Researcher: The target is a sterol-binding protein from Pseudonocardiaceae: MLGEAGAGVHLNTLSTDSLVRLVSRASKDQLKSIADDDILRPFFLDEIFRRMSQQLIQEKVRDVSVVVSWRFTNGDGEDGYDRYQTLIEDGDFTAAKDLDRIPDTTVTVSVYDFILMATGNAAFASMFVTGKVKIKGDYSVAAMLTSYFDIPKPVA

The starting antibody Fv is: VH: QVQLQESGGGLVQPRGSLKLSCAASGFTLSDSGMNWVRQAPGKGLEWVARIIKKANNGATYYADSVRDRFTISRDDSQSMLYLQMNNLKTEDTGIYYCVRKDVYSGIYYWGQGTTLTVSS VL: DIQLTQSPSSLAVSAGEKVTMNCKSSQNGLSERLAQRRLAWYRQKPGQSPKLLIYWASTRASGVPDRFTGSGSGTDFTLTISSVQAEDLAVYYCKQHSLRSTFGGGTKLEIK

Structure prediction before any mutation:
């Protein structure tokens, strides 16, 4: 169900509610398998970032300029991180591996926990308190980050 | 080489309408957010409107002075940016520049400008 | 809203003199390095469109003479012209990255 190589193409045809429900019903082992798969992980991250660009709340970001560096644990990068930057600027959202901006804040998190947060299946505050999300730099930027997006919520 | 060429300026009566065009070349317009910036005679630069990439929702943003009167739009297949201006006021008189923002450097690339005069 | 205040609004100097003009941002709390990466200076000669002069607060754009120097960080930035020449007659604008794209009010430089 989850985790096929063609799932990246099929993922972009899912409604946001269907994606959130898929994540909320997946086992921990299934989500970790996606996070650990060198092929599926980047497709899933790219799709999440793409959906985030469409979830940006225009009125909240019209005068915002924020750069976030992401360090995803369990990647093959130097120091064991997959690295991305996200930029909120000029009312637009950009996510890329090749951005070389000076960040306002750096967020370190597992891909598994990021998938849960980005699909509304875990709260940022809970992840921060339990040490699953680590912040270097401006904590207020990190705390406000989710307020810029209309994050989907799982249906009970 | 990025090139931006504005056209469509002219003399218009108050409460009239006019549509500005900007032909873009030297880059892929669909990958860029685009802006209009204006300059009244003897005054400084004033940002007017912005449209972001269509892939990222194509959202539009306006200065308060032009909101509800001006509409920014794009035709990526023809590499054109537009500014539809309605209910024009004498305060709208000025030179209008088409401006591309490079998201990686944050540097603006400017066209040559087209002049709008709103006068009785 | 981020406000950029330029000073002085105008000045007149003789050719060969040193000129310093200022740009102050109302935005607090940016890291020094981040603020520098977001600041640019533009020169607009009479009858011309604005042209990039300095980006990243202190880096000269291609073809800009050594007499132009940008500096500063945080909320306070300066543009210095070490020896003003007749062709430097222009209005100079600072701009910091923001959605509203508001520029500073400009500093008009005249040569006596």
């Amino acid at each position: 169900m989850l985790g096929e190589a063609g799932a990246g193409v099929h993922l972009n045809t899912l409604s946001t509610d269907s994606l959130v429900r898929l994540v909320s019903r997946a086992s921990k082992d299934q989500l970790k398998s996606i996070a650990d798969d060198d092929i599926l992980r980047p497709f899933f991250l790219d799709e999440i970032f793409r959906r985030m660009s469409q979830q940006l709340i225009q009125e909240k970001v019209r005068d915002v300029s924020v750069v976030v560096s992401w360090r995803f644990t369990n990647g093959d990068g130097e120091d064991g991180y997959d690295r991305y930057q996200t930029l909120i600027e000029d009312g637009d959202f950009t996510a890329a591996k090749d951005l070389d901006r000076i960040p306002d804040t750096t967020v370190t998190v597992s891909v598994y926990d990021f998938i849960l947060m980005a699909t509304g299946n875990a709260a940022f505050a809970s992840m921060f308190v339990t040490g699953k999300v680590k912040i270097k730099g401006d904590y207020s930027v990190a705390a406000m980050l989710t307020s810029y997006f209309d994050i989907p919520k799982p249906v009970a | 080489q990025v090139q931006l060429q504005e056209s469509g300026g002219g003399l218009v009566q108050p409460r009239g309408s006019l549509k500005l065009s900007c032909a873009a070349s030297g880059f892929t317009l669909s990958d860029s957010g685009m802006n209009w910036v204006r300059q009244a005679p003897g005054k400084g630069l004033e940002w007017v409107a912005r449209i972001i990439k269509k892939a990222n929702n194509g959202a539009t943003y306006y200065a308060d002075s032009v909101r509800d009167r001006f509409t920014i739009s794009r035709d990526d297949s023809q590499s054109m940016l537009y500014l539809q201006m309605n209910n024009l006021k004498t305060e709208d008189t000025g030179i209008y520049y088409c401006v591309r923002k490079d998201v990686y450097s944050g540097i603006y690339y400017w066209g040559q400008g087209t002049t709008l005069t709103v006068s009785s | 809203d981020i406000q950029l205040t330029q000073s002085p609004s105008s000045l007149a100097v003789s050719a060969g003199e040193k000129v310093t003009m200022n740009c102050k941002s109302s935005q607090n709390g940016l890291s020094e390095r981040l603020a520098q990466r977001r600041l640019a200076w533009y020169r607009q000669k009479p009858g011309q469109s604005p042209k990039l002069l300095i980006y990243w607060a202190s880096t000269r754009a291609s073809g800009v003479p050594d007499r132009f120097t940008g500096s500063g960080s945080g909320t306070d930035f300066t543009l210095t012209i070490s020896s003003v020449q007749a062709e430097d007659l222009a209005v100079y604008y600072c701009k910091q990255h923001s959605l509203r794209s508001t520029f500073g009010g400009g500093t008009k430089l005249e040569i006596k």

Modeller: All structures and binding outcomes here are computed predictions, not laboratory measurements.

Researcher: The first step is R to S at position H:50, numbering sequentially along the binder's heavy (H:) and light (L:) chains and leaving target residues unprefixed. What happens?

Modeller: The modelled interface improves. H:R50, in CDR-H2, rests against the target's D90, while serine has no lasting contact. Elsewhere, H:V103 now meets T94 and L:R37 hydrogen bonds to the backbone of P103. Removing a bulky side chain may let other loops settle. This becomes the working design.

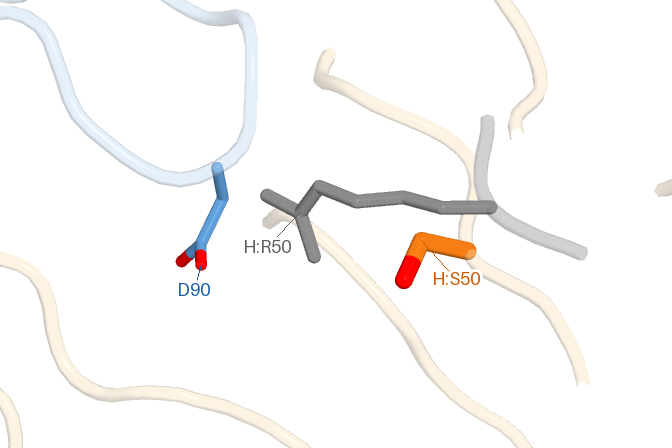
R to S at position H:50 beside target D90, with the old side chain gray, the new one orange and target residues blue. In every panel, a dashed line is a polar contact in that particular model; the text goes by what most predictions agree on, which may be fewer bonds.

Researcher: What about L to Q at position L:34?

Modeller: It is predicted to bind worse, so leucine stays. This CDR-L1 residue lies against D104, and glutamine loses that contact. L:R38 also gives up its salt bridge to D104 and hydrogen bond to S65, and L:R37 its bond to P103. The hydrophobic leucine may help position the whole loop.

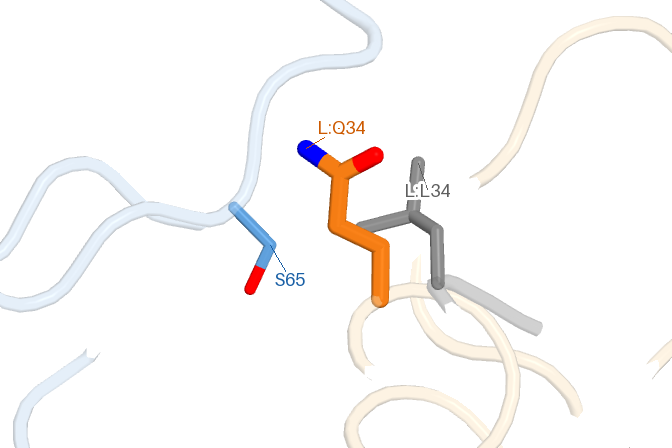
L to Q at position L:34 with target S65, the old binder laid onto the new pose.

Researcher: And N to D at position H:56?

Modeller: That is predicted to destabilize the complex greatly, and it is dropped. H:N56, in CDR-H2, hydrogen bonds to S53, D92 and the backbone of F93. The variant cannot be placed reliably, so its contacts are unknown, but a negative charge beside D92 is a plausible cause.

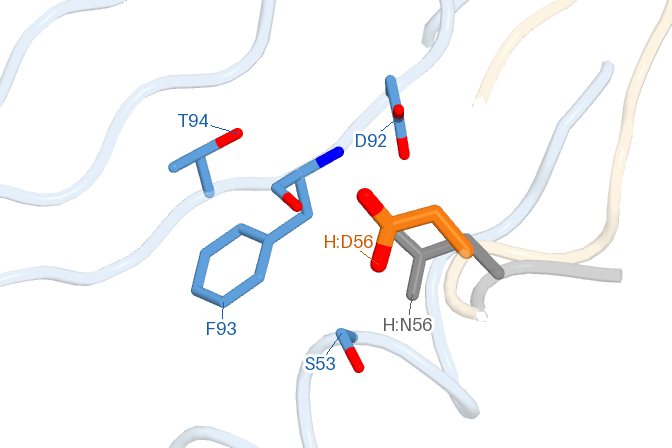
N to D at position H:56, overlaid on the earlier pose with target S53, D92, F93 and T94.

Researcher: The next step pairs N to S at position H:56 with H to T at position L:97.

Modeller: The pair is expected to enhance affinity, and both edits join the working design. H:S56 still touches S53 and hydrogen bonds to D92, though the bonds to S53 and F93 go. A small, neutral donor suits a carboxylate neighbour. Position L:97 has no stable target contact before or after. Nearby, the backbone of L:R100 gains a bond to D90, while L:R37 loses its bond to P103. Neither edit can be credited alone.

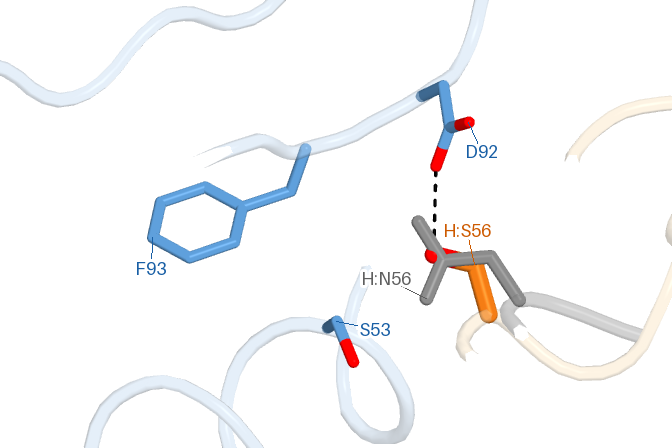
N to S at position H:56 with target S53, D92 and F93.

Researcher: How do N to G at position H:57 and Y to E at position H:104 fare?

Modeller: The modelled interface deteriorates, and neither is kept. Glycine loses the asparagine's packing against Q54 and its bond to that residue's backbone. In CDR-H3, H:Y104 lies against D98 and L99. Glutamate keeps the L99 contact and bonds to R101 through its backbone, but brings negative charge close to D98. Either edit could be responsible.

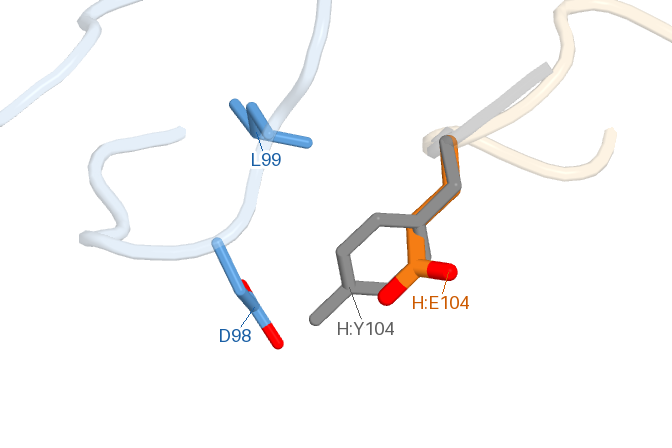
Y to E at position H:104 with target D98 and L99.

Researcher: What of I to F at position H:52 with K to H at position H:101?

Modeller: Predicted binding is far worse, so the working design stands. H:I52 fits against G91 and D92, and H:K101 forms salt bridges with E89 and D90. No trustworthy pose emerges for the variant. Phenylalanine may crowd its site, and a mostly neutral histidine would be a poor substitute for lysine's charge.

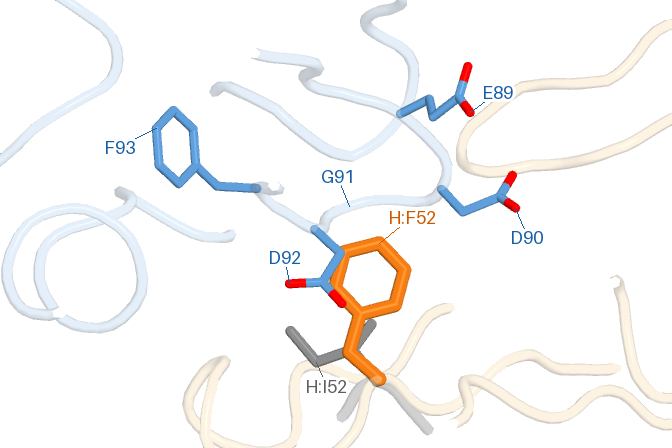
I to F at position H:52, overlaid on the earlier pose with target E89 through F93.

Researcher: And I to V at position H:52 with Y to Q at position H:104?

Modeller: These are expected to reduce affinity sharply, and both are discarded. Valine reaches D92 but no longer G91, and glutamine reaches L99 but no longer D98. Each smaller side chain covers less of the target, which suggests that packing matters at one or both sites.

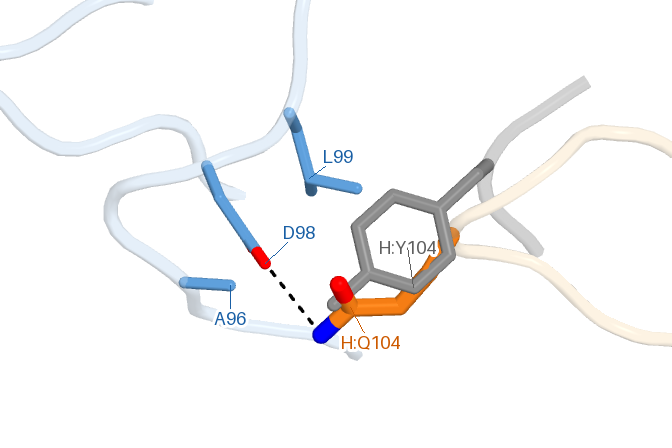
Y to Q at position H:104 with target A96, D98 and L99.

Researcher: Next come N to R at position H:57 and R to T at position L:37.

Modeller: Predicted binding is about the same, and neither is adopted. H:R57 makes the asparagine's contacts with Q54, and L:T37 leans on I102 as the arginine did. Elsewhere, L:W56 gains contact with R101, while L:R100 loses its backbone bond to D90. The edited sites seem to tolerate replacements that preserve their contacts.

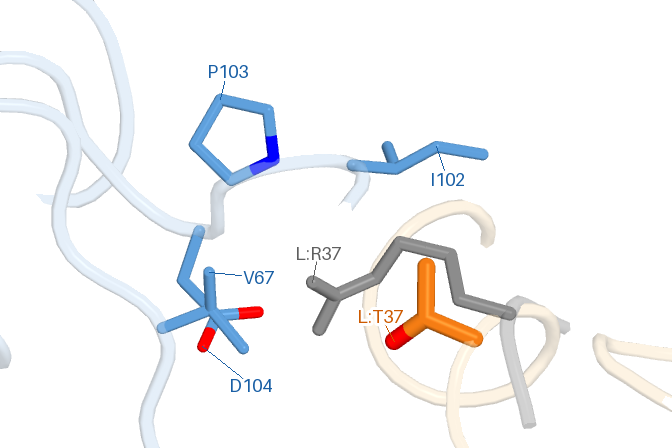
R to T at position L:37 with target V67, I102, P103 and D104.

Researcher: What follows from I to E at position H:52 and L to F at position L:99?

Modeller: They are predicted to destabilize the complex severely and are not kept. The variant has no dependable pose. Glutamate would put an acid where isoleucine meets G91 and D92, probably repelling the latter. L:L99 only grazes D63, S65 and D90, but a larger ring there could also interfere.

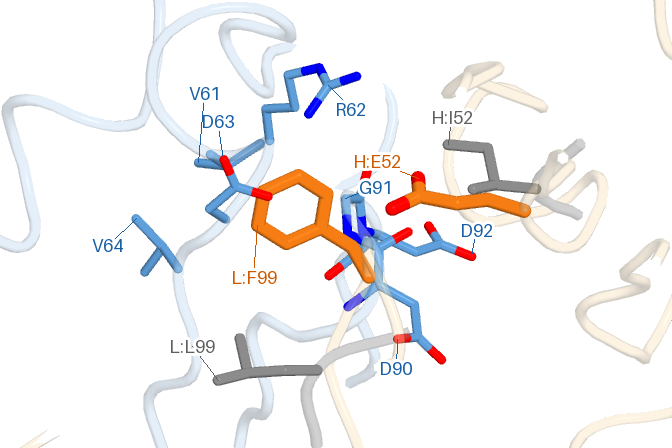
I to E at position H:52 and L to F at position L:99, overlaid on the earlier pose with target V61 through V64 and D90 through D92.

Researcher: How about S to A at position H:56 and S to T at position L:98?

Modeller: The modelled interface deteriorates markedly, so both serines stay. Alanine has no hydroxyl to bond with D92, and L:T98 touches D63 instead of bonding to S65. The backbone-mediated bonds from H:Y62 to R62 and from L:R100 to R62 and D90 also disappear. These small edits appear to disturb a wider network.

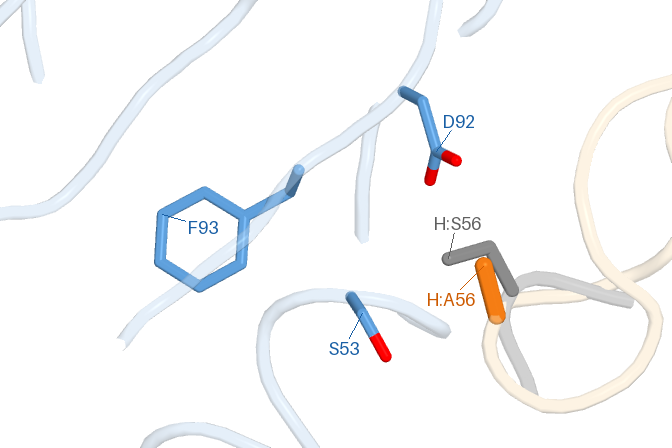
S to A at position H:56 with target S53, D92 and F93.

Researcher: And L to G at position L:99 alone?

Modeller: Expected affinity hardly changes, and the working design keeps leucine. Both residues merely brush the target around D63 and D90, so the side chain seems to contribute little. L:R100 loses hydrogen bonds to R62 and D90, perhaps offset by new packing from H:Y104, L:R38 and L:W56.

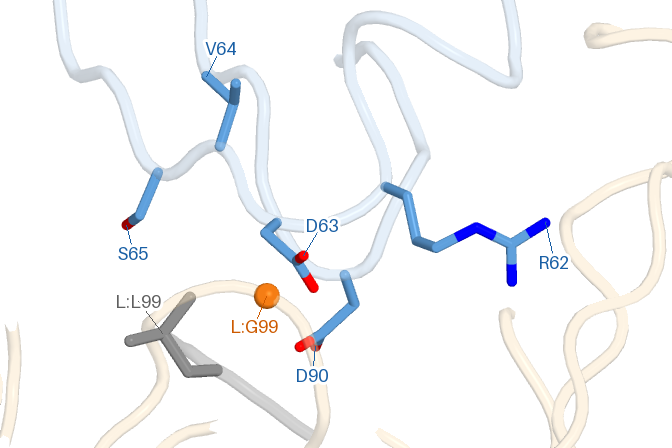
L to G at position L:99 with target R62 through S65 and D90.

Researcher: The next step combines G to E at position H:106 with L to N at position L:99.

Modeller: This is predicted to stabilize the complex, and both edits enter the working design. Glycine scarcely reaches the target's R101, whereas H:E106 lies against it and forms a salt bridge. L:N99 stays marginal near D63 and D90. L:R37 gains a bond to the backbone of D100, though CDR-H3 loses some packing against D90 and T94. The salt bridge is the likeliest explanation, but no variant isolates it.

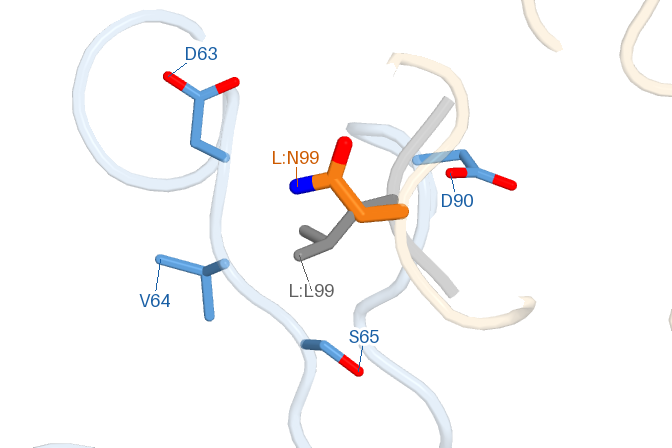
L to N at position L:99 with target D63, V64, S65 and D90.

Researcher: What about A to L at position H:59 with R to E at position L:100?

Modeller: That design is predicted to bind much worse and is set aside. Position H:59 only skims Q58 either way. L:R100, in CDR-L3, rests on D90 and hydrogen bonds to the backbones of R62 and D90, and glutamate loses all of this. An acid might look attractive beside R62, but the arginine's bonds seem to count for more, and D90 could repel it.

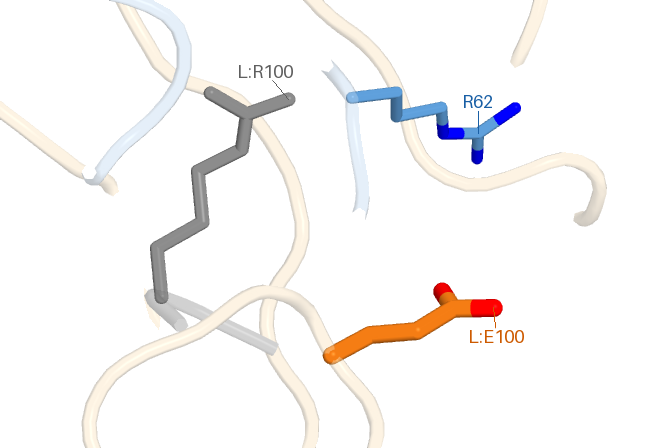
R to E at position L:100 with target R62, the old binder laid onto the new pose.

Researcher: And S to Y at position L:98?

Modeller: The modelled interface is about as good as before, so serine remains. In this working design it sits at the fringe of S65, E89 and D90. Tyrosine reaches R101, and the contacts do not explain why that brings no gain.

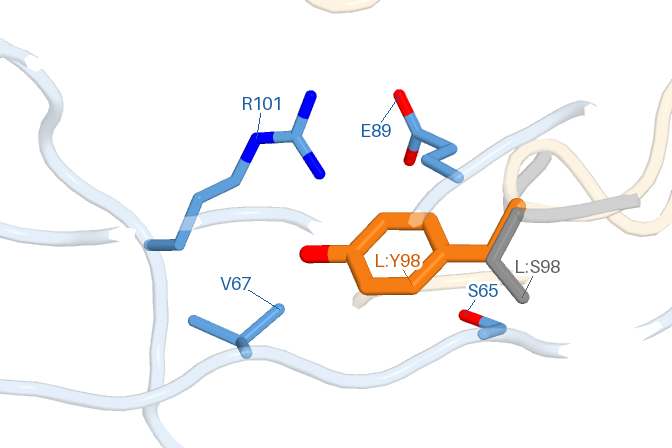
S to Y at position L:98 with target S65, V67, E89 and R101.

Researcher: How do K to R at position H:101 and Y to K at position H:104 compare?

Modeller: They are expected to reduce affinity, and neither carries forward. H:R101 retains the salt bridges with E89 and D90. H:K104 gains one with D98 but gives up the tyrosine's packing across A96, D98 and L99. An ion pair may not repay the loss of a broad ring, although the arginine could share the blame.

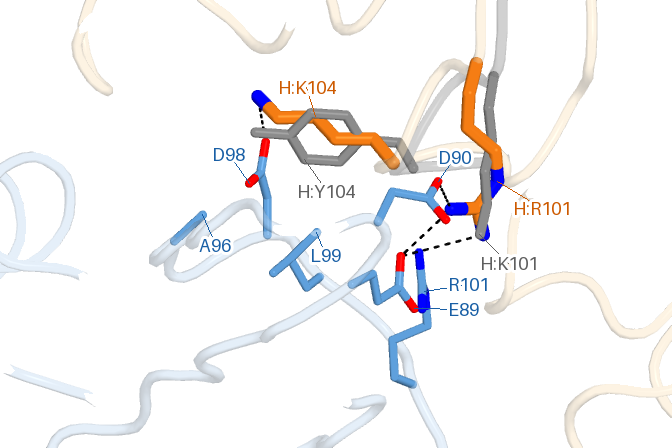
K to R at position H:101 and Y to K at position H:104 with target E89, D90, A96, D98, L99 and R101.

Researcher: And N to D at position L:99 with R to Y at position L:100?

Modeller: The modelled interface deteriorates, leaving the working design unchanged. Tyrosine loses the arginine's bonds to R62 and D90 and hardly reaches the target. L:D99 adds an acid near D90, which may also be unfavorable. Farther away, H:K53 loses its bond to T94 and L:L34 its contact with I102.

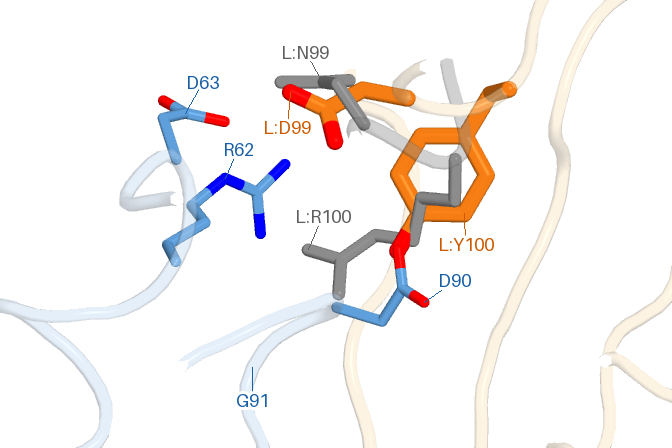
N to D at position L:99 and R to Y at position L:100 with target R62, D63, D90 and G91.

Researcher: Which design is best overall?

Modeller: The one from step twelve, carrying H:S50, H:S56, H:E106, L:T97 and L:N99. It is predicted to bind far better than the start, with a confidently modelled interface. Its sequence is: VH: QVQLQESGGGLVQPRGSLKLSCAASGFTLSDSGMNWVRQAPGKGLEWVASIIKKASNGATYYADSVRDRFTISRDDSQSMLYLQMNNLKTEDTGIYYCVRKDVYSEIYYWGQGTTLTVSS VL: DIQLTQSPSSLAVSAGEKVTMNCKSSQNGLSERLAQRRLAWYRQKPGQSPKLLIYWASTRASGVPDRFTGSGSGTDFTLTISSVQAEDLAVYYCKQTSNRSTFGGGTKLEIK

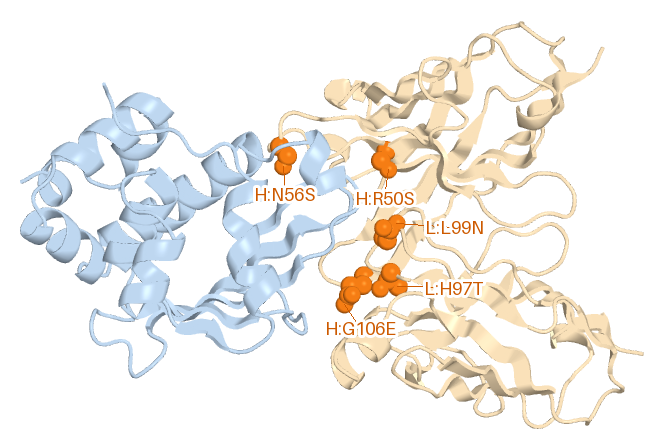
The final complex, with the target pale blue, the binder pale orange and side chains that differ from the start as orange spheres.

Researcher: What does this target want from a binder?

Modeller: The predictions favor positive charges and hydrogen bond donors around its acidic E89, D90 and D92. H:K101 and H:K53 supply salt bridges, H:S56 offers a small neutral donor, and L:R100 bonds to the backbones of D90 and R62. Charge alone is not enough, since serine is preferred to arginine at H:50. Elsewhere, H:E106 pairs with R101 and L:R38 with D104.

For packing, they favor isoleucine at H:52, tyrosine at H:104 and leucine at L:34. The unedited H:Y61 also lies across Q58, R62 and G91. Positions L:37, L:98 and L:99 accept some substitutions.

They disfavor an acid beside D92 at H:56 and glutamine at L:34. With the caution that paired edits demand, they also argue against charging or resizing H:52, removing the donor at H:56, and giving up the ring at H:104 or the arginine at L:100.